The target is a MAM domain of human MAM and LDL-receptor class A domain-containing protein 1. The site spans strands bearing arginines and hydrophobic side chains, along with neighboring loops.

Target sequence: QACGFEFDMCEWTSEASAGQISWMRTKAREIPAFESTPQQDQGGDDEGYYVWVGAKHGFTLNHLDSRAYLNSSVCHCLGKSCHLQFYYAMESSVLRVRLYNNKEEEIFWTYNISTHSQWVKADVLIPEDLKTFKIIFEGTLLSQRSFIALDHLWVYACGQ

Starting nanobody: QVQLVESGGGLVQAGGSLRLSCAASGRTSGIEQMAWFRRAPGKEREFVAAIDLRVGVTYYTDSVKGRFTISRDHAKNTVSLQMNSLRPEDTAVYYCAALFLNLETYEFEPSWGQGTRVTVSA

In silico complex, binder last:
Amino acid sequence: QACGFEFDMCEWTSEASAGQISWMRTKAREIPAFESTPQQDQGGDDEGYYVWVGAKHGFTLNHLDSRAYLNSSVCHCLGKSCHLQFYYAMESSVLRVRLYNNKEEEIFWTYNISTHSQWVKADVLIPEDLKTFKIIFEGTLLSQRSFIALDHLWVYACGQ
Amino acid sequence: QVQLVESGGGLVQAGGSLRLSCAASGRTSGIEQMAWFRRAPGKEREFVAAIDLRVGVTYYTDSVKGRFTISRDHAKNTVSLQMNSLRPEDTAVYYCAALFLNLETYEFEPSWGQGTRVTVSA
């Protein structure tokens, strides 16, 4: 159901834009010590896992390679309403959630406010007329202390 | 189709300033970034500056940091490049670009303007 990343990436695939950064499944206790990086997963477990993209040593801001993409498999919306639910934590970064269906229509939500080491829940209502789509989490890092973490990704009422 | 119209180029003495503008029209809803590139005589086109249209994050090549400022006007998809402390090596044709994300390759694909000439005399 929800992907908690405890064993693998579930249906989610990490794509790197220019190879500088990428979303990585990582144990909370093993994340490099940025002051705001969550030291526990969403459920409060420091041995738990989440996916994370963060600035590494030597990171420089570049318009081509300061982004990372995390993609779902294709989702078929089975009911009147489909929801994307997830938890996020972030610092000095931008998270975009976009829906892609090959029809050149792009729908997205933007999150860009520091969470101060806390997990925040998001619930995104999928437009009723969008029945088949892929979800893309786009993370943009803005500084050498930037990160975005995601946990418990779930697309309610979505089939395969 | 997106159409890009640059303006503001010209001749200026070293140490002077110019402000370039680029207006995007037509199919603008998919533009991720607006950018400036330049081509000096005998050289390849090179990146100068870019701005993300949603959150306003800016990017600069090292040689222009602190001298050039990219900004967007609140009038839609219009961006400006303020060029201060100009040097003869800034002489080039400056091109506005609208950058679209290809969601199958995750690469940016540019649509180009016609360019505006900037000449910096000693």
């Amino acid at each position: 159901q929800a992907c908690g990343f405890e064993f693998d990436m579930c249906e989610w695939t990490s794509e790197a834009s220019a190879g500088q950064i990428s979303w990585m499944r990582t144990k909370a206790r093993e994340i490099p010590a940025f002051e705001s990086t969550p030291q526990q997963d969403q459920g409060g477990d420091d041995e738990g896992y989440y996916v994370w993209v963060g600035a590494k040593h030597g990171f420089t801001l570049n318009h081509l390679d300061s982004r990372a993409y995390l993609n779902s498999s294709v989702c078929h919306c089975l009911g009147k309403s489909c929801h994307l639910q997830f938890y996020y934590a972030m610092e000095s970064s931008v998270l975009r959630v976009r829906l892609y269906n090959n029809k050149e229509e792009e729908i997205f939500w933007t999150y860009n406010i520091s969470t101060h080491s806390q997990w925040v829940k998001a619930d995104v209502l999928i437009p009723e007329d969008l029945k088949t789509f892929k979800i893309i989490f786009e993370g943009t890092l803005l500084s050498q202390r930037s990160f975005i973490a995601l946990d418990h990704l779930w697309v309610y009422a979505c089939g395969q | 189709q997106v159409q890009l119209v640059e303006s503001g180029g010209g001749l200026v003495q070293a140490g002077g300033s110019l402000r370039l503008s680029c207006a995007a029209s037509g199919r603008t809803s998919g533009i991720e970034q607006m950018a400036w590139f330049r081509r000096a005589p005998g050289k390849e086109r090179e990146f100068v500056a870019a701005i993300d249209l949603r959150v306003g994050v800016t990017y600069y090549t090292d040689s222009v940091k602190g001298r050039f400022t990219i900004s967007r006007d609140h009038a839609k998809n219009t961006v400006s490049l303020q060029m201060n402390s100009l040097r003869p090596e800034d002489t080039a044709v400056y091109y506005c670009a609208a950058l679209f994300l290809n969601l199958e390759t995750y690469e940016f694909e540019p649509s180009w303007g016609q360019g505006t000439r900037v000449t910096v005399s000693a």

All structures and binding outcomes here are computed predictions, not measurements. Numbering is sequential along each chain rather than following an antibody scheme. Each round modifies the working design, the best so far, and is compared with it. Substitutions always refer to the binder.

## Round 1

Problem: Is E32H+R54W+Y106I expected to increase affinity?

Solution: No; a large decrease is expected. Originally, E32 in CDR1 forms salt bridges with target R67, R96 and R98, while R54 and Y106 rest against the strands. The variant has no reliable pose, and no single substitution can be blamed.

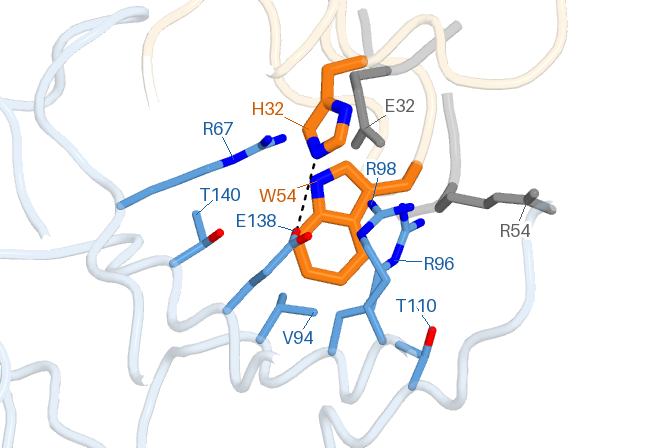
R54W and E32H near target R67, R96 and R98, with old side chains gray, new ones orange and target residues blue. Here and below, any dashes link polar atoms that lie close in one sampled model; the text goes by what most predictions agree on, which may be fewer bonds.

## Round 2

Problem: Does Q33N+L99T+L103R hurt predicted binding?

Solution: Yes, badly. Q33 hydrogen-bonds to the backbone of target H63, L99 grazes that histidine, and L103 lies against target Y100. Where their replacements sit is uncertain.

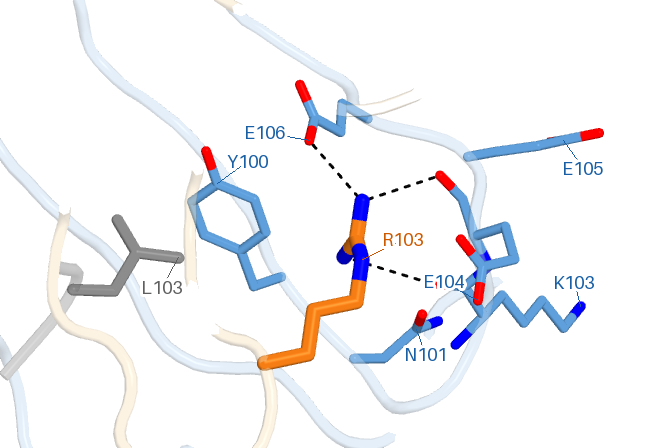
L103R near target Y100 and E106, with the old binder overlaid on the new pose.

## Round 3

Problem: Does D52W give better predicted affinity than the working design?

Solution: No, far poorer. D52 in CDR2 pairs with target R67 and R96. The new pose is unresolved, but trading that charge for a bulky ring probably explains the loss.

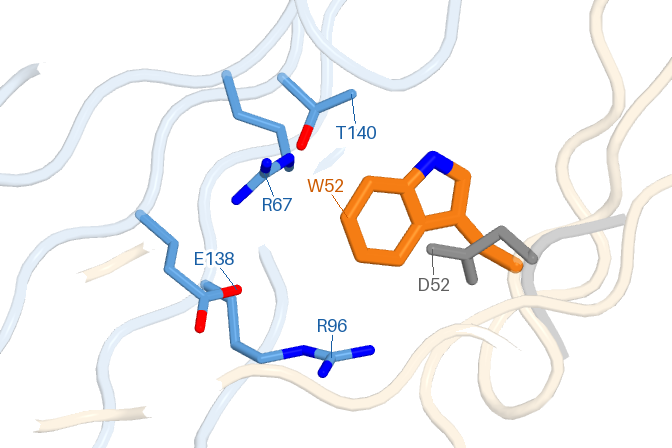
D52W near target R67 and R96.

## Round 4

Problem: Does F108D do anything to modelled binding?

Solution: Yes, it weakens it greatly, leaving no dependable pose. Binder F108 in CDR3 rests on target L64 and R67. A negative charge apparently cannot replace that packing, even beside an arginine.

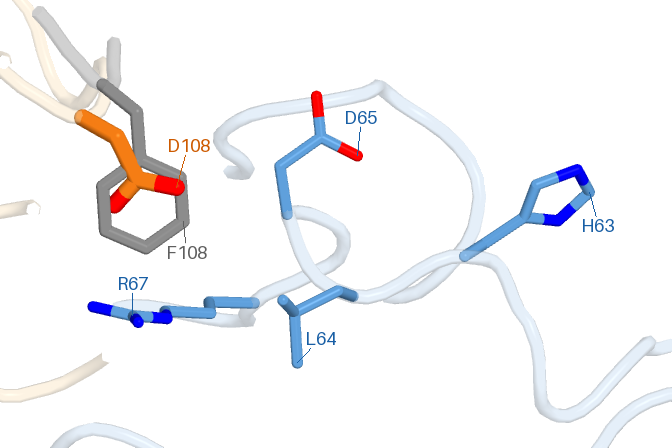
F108D near target L64 and R67.

## Round 5

Problem: What would you expect from Y59Q+L103E+Y106H?

Solution: Expect much weaker binding. Y59 covers target L61 through H63, L103 meets target Y100, and Y106 meets target Y69 and I136. More polar replacements may undermine this packing, though their placement is unclear.

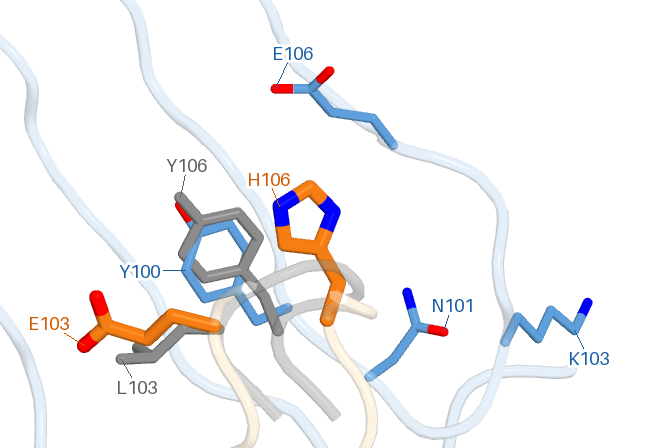
Y106H and L103E near target Y100 and K103, with the old binder overlaid on the new pose.

## Round 6

Problem: Is Q33H+A50F+Y106R predicted to bind more tightly or more loosely?

Solution: Far more loosely. Q33 and A50 both touch target H63, so rings might crowd it. With Y106 also replaced and no trustworthy pose, the cause stays open.

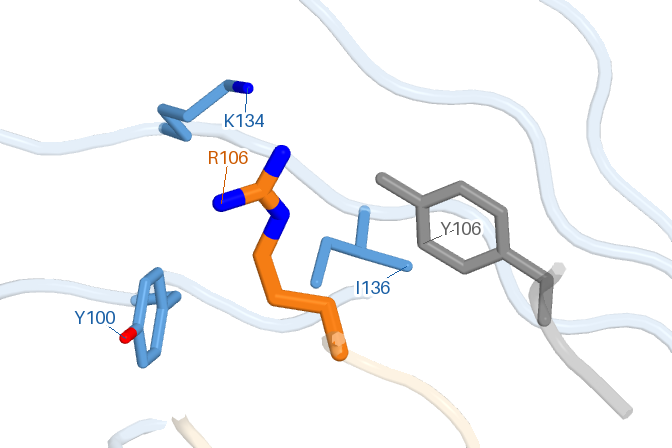
Y106R near target Y100, K134 and I136, with the old binder overlaid on the new pose.

## Round 7

Problem: Is Q33W expected to increase affinity?

Solution: No; a decrease is expected. Tryptophan leans on target L64 but loses the hydrogen bond to target H63. Its bulk seems to disturb other packing, as binder F47, V57 and Y59 also lose contacts.

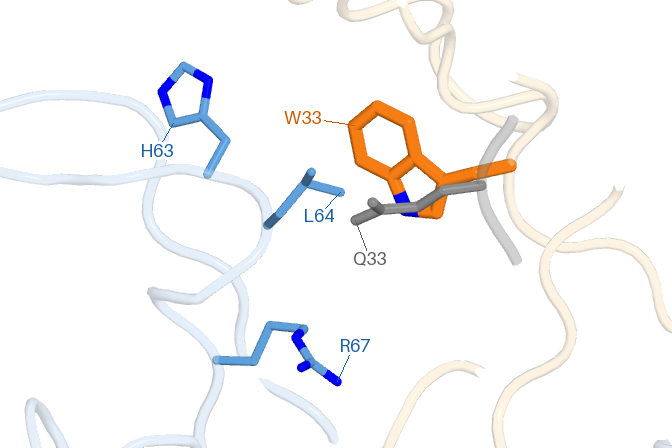
Q33W near target H63 and L64.

## Round 8

Problem: Does R27D+E104V+F108Y hurt predicted binding?

Solution: Yes, severely. Binder R27 and E104 only brush the target, whereas binder F108 presses against target L64 and R67. The variant cannot be placed reliably, nor the effects separated.

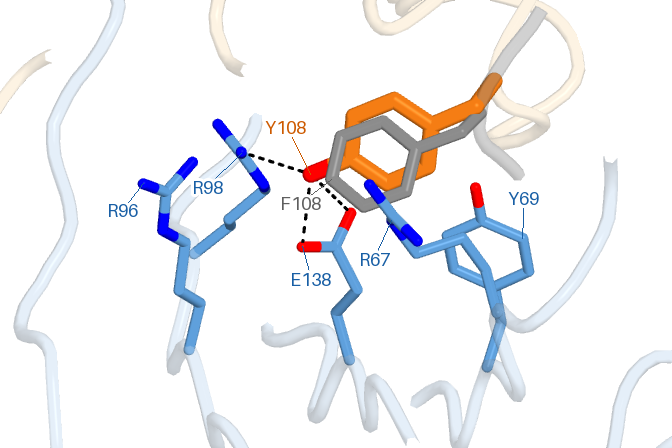
F108Y near target R67 and Y69, with the old binder overlaid on the new pose.

## Round 9

Problem: Does E32D+Q33E+Y106F give better predicted affinity?

Solution: Yes, slightly, and it becomes the working design. The pose shifts: the shorter D32 loses its salt bridges, while E33 gains one with target R67. F106 keeps its packing against target E15 and Y69 without the hydrogen bond to target N71. No substitution earns the credit alone.

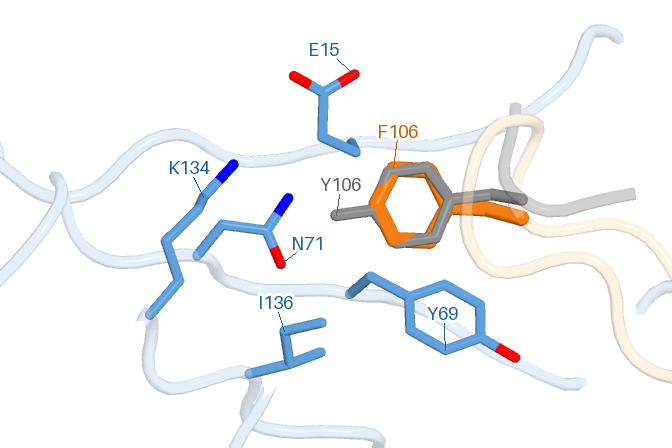
Y106F near target E15, Y69 and N71.

## Round 10

Problem: Does Y59F do anything to modelled binding?

Solution: Yes, it weakens it. Without its hydroxyl, this CDR2 ring still touches target H63 and L142, and exchanges target T140 for V94 and R96. These contacts do not explain the decline.

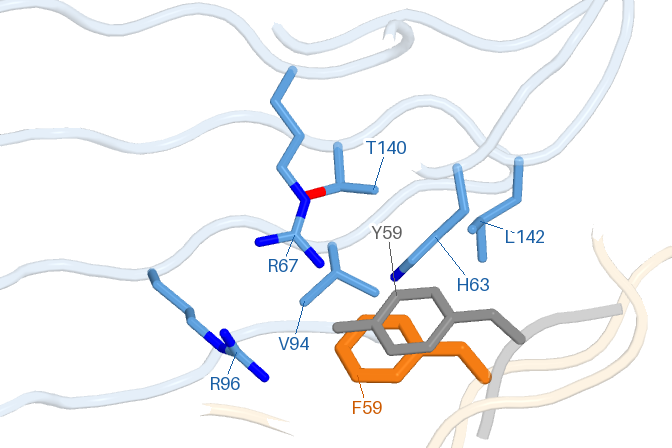
Y59F near target H63, V94 and L142.

## Round 11

Problem: What would you expect from E107T?

Solution: Expect stronger binding; T107 is kept. Glutamate at this CDR3 position skims target S17, and threonine skims target S17 and Q20. The benefit may be indirect, since hydrogen bonds appear from binder Y59 to target R67 and from the binder's F106 backbone to target Q20.

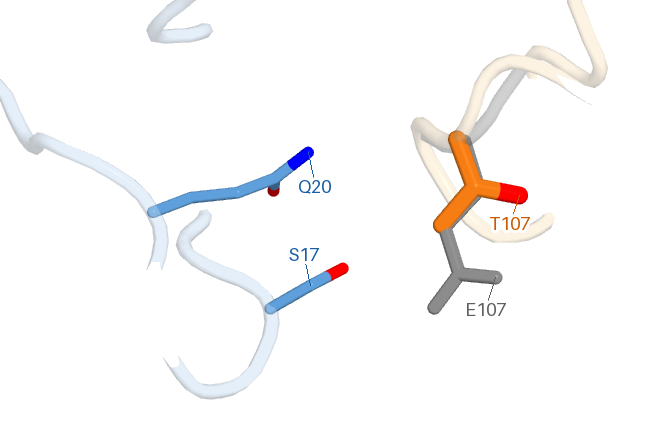
E107T near target S17 and Q20.

## Round 12

Problem: Is R54D predicted to bind more tightly or more loosely?

Solution: More tightly, so D54 joins the working design. R54 in CDR2 touches target F108 and hydrogen-bonds to the target's E106 backbone. Aspartate keeps the former contact, forms a salt bridge with target R96 and hydrogen-bonds to target T110. As the pose shifts, binder D32 and D52 gain salt bridges too. An acid probably complements the arginine cluster better than another positive charge.

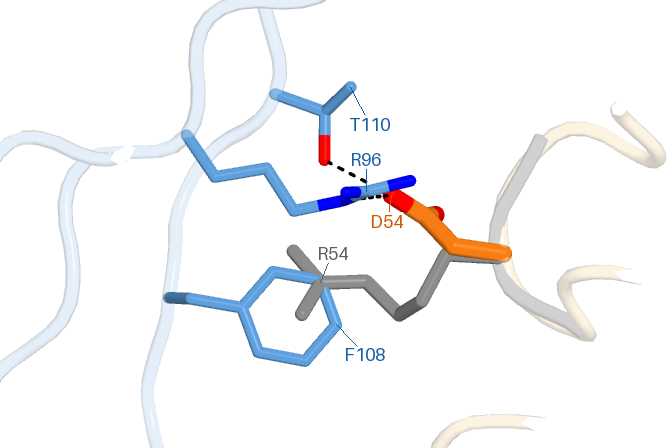
R54D near target R96, F108 and T110, with the old binder overlaid on the new pose.

## Round 13

Problem: Is T105N expected to increase affinity?

Solution: No; little change is expected, and T105 stays. Neither side chain makes lasting contact with the target, which likely explains why this CDR3 swap is tolerated.

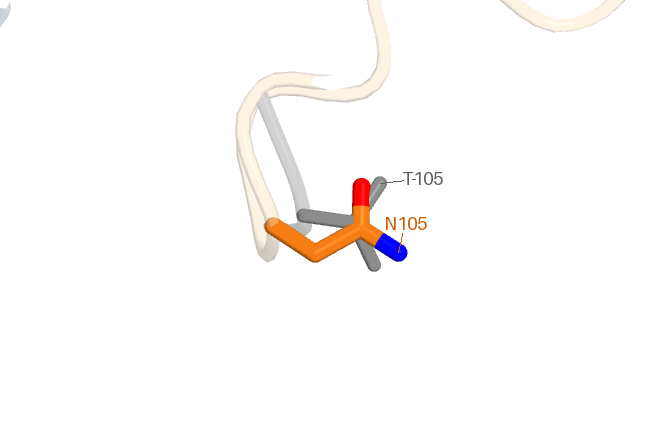
T105N, with no target residue close enough to draw.

## Round 14

Problem: Does L101D hurt predicted binding?

Solution: Yes, it hurts. L101 in CDR3 lies against target Y69 and R98. Aspartate pairs with target R67, R96 and R98 but approaches the target's negative E138, while binder D52 and D54 lose salt bridges. The added acid may compete for arginines already engaged.

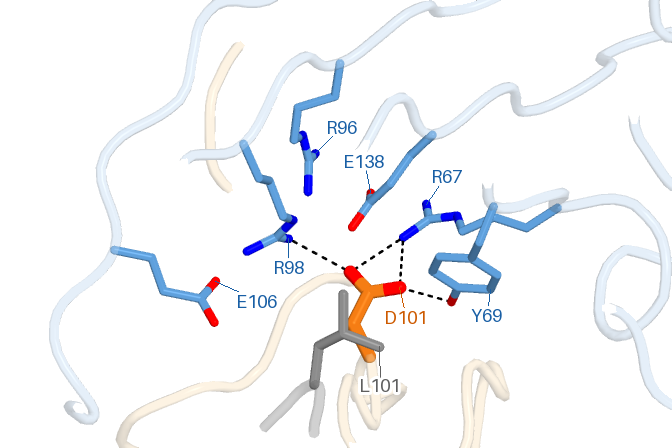
L101D near target R67, R96, R98 and E138.

## Round 15

Problem: Does E33Q give better predicted affinity?

Solution: Yes, and the reversion is kept. Glutamine gives up the salt bridge to target R67, but nestles against target H63 and regains the hydrogen bond to its backbone. Its amide can donate a hydrogen bond, which may matter more here than charge.

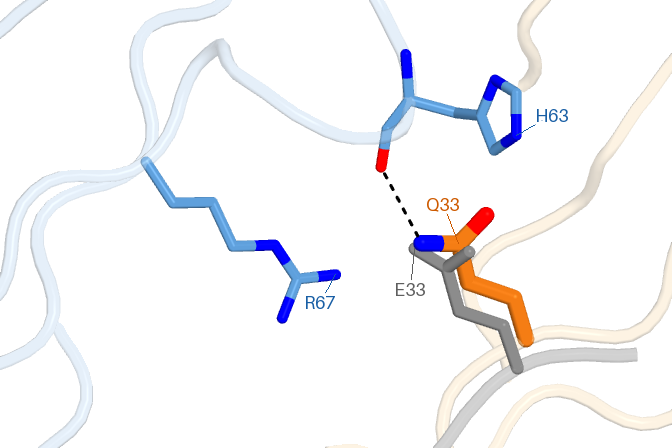
E33Q near target H63 and R67.

## Round 16

Problem: Does F108Y alone do anything to modelled binding?

Solution: Yes, it weakens it. The ring still meets target L64, but a hydrogen bond replaces its packing against target R67, and binder V55 and L101 lose contacts. Together with F108D, this suggests a preference for a nonpolar side chain.

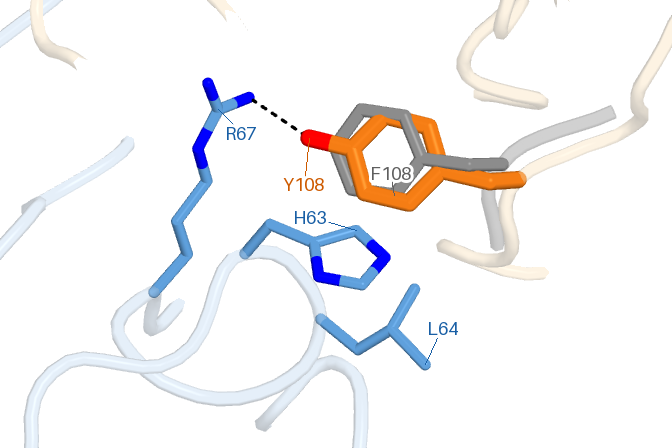
F108Y near target L64 and R67.

## Round 17

Problem: What would you expect from F106H?

Solution: Expect roughly unchanged binding; F106 stays. Histidine retains contact with target E15 and Y69 while exchanging target I136 for S17. Either flat ring seems adequate at this CDR3 position.

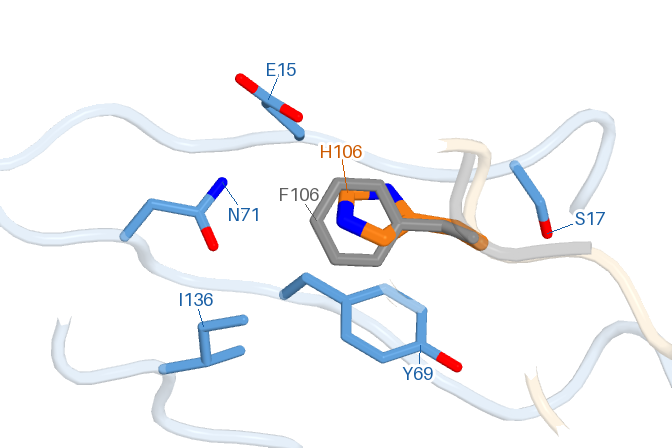
F106H near target E15, S17 and Y69.

## The resulting design

The best design overall carries E32D+R54D+Y106F+E107T and is predicted to bind far better than the start, with a confidently modelled interface.

Final sequence: QVQLVESGGGLVQAGGSLRLSCAASGRTSGIDQMAWFRRAPGKEREFVAAIDLDVGVTYYTDSVKGRFTISRDHAKNTVSLQMNSLRPEDTAVYYCAALFLNLETFTFEPSWGQGTRVTVSA

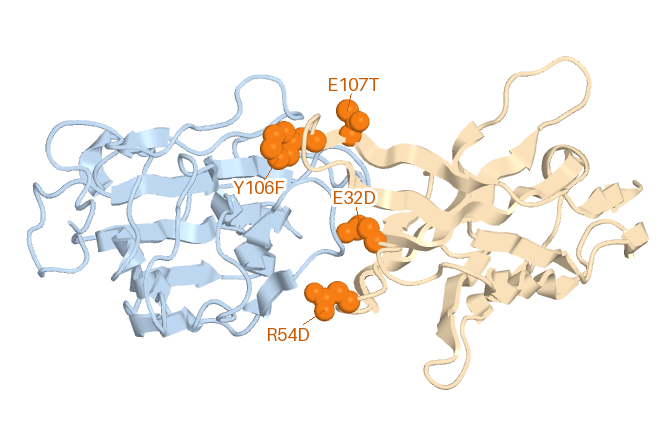
The final complex, with the target pale blue, the binder pale orange and side chains that differ from the start as orange spheres.

## What this target wants

The predictions favor acids at binder positions 32, 52 and 54, facing target R67, R96 and R98, although position 32 is never tested alone. Around target H63, they favor glutamine at binder position 33 and tyrosine at 59. In CDR3, the favored design uses nonpolar packing: L101 and L103 near target Y69 and Y100, a ring at 106, and phenylalanine at 108 against target L64 and R67. Threonine outperforms glutamate at binder position 107.

The predictions discourage tryptophan at binder positions 33 and 52, arginine at 54, and aspartate or tyrosine at 108. They also discourage adding acids indiscriminately: at 33 and 101, acids form salt bridges yet give weaker predicted binding than glutamine and leucine.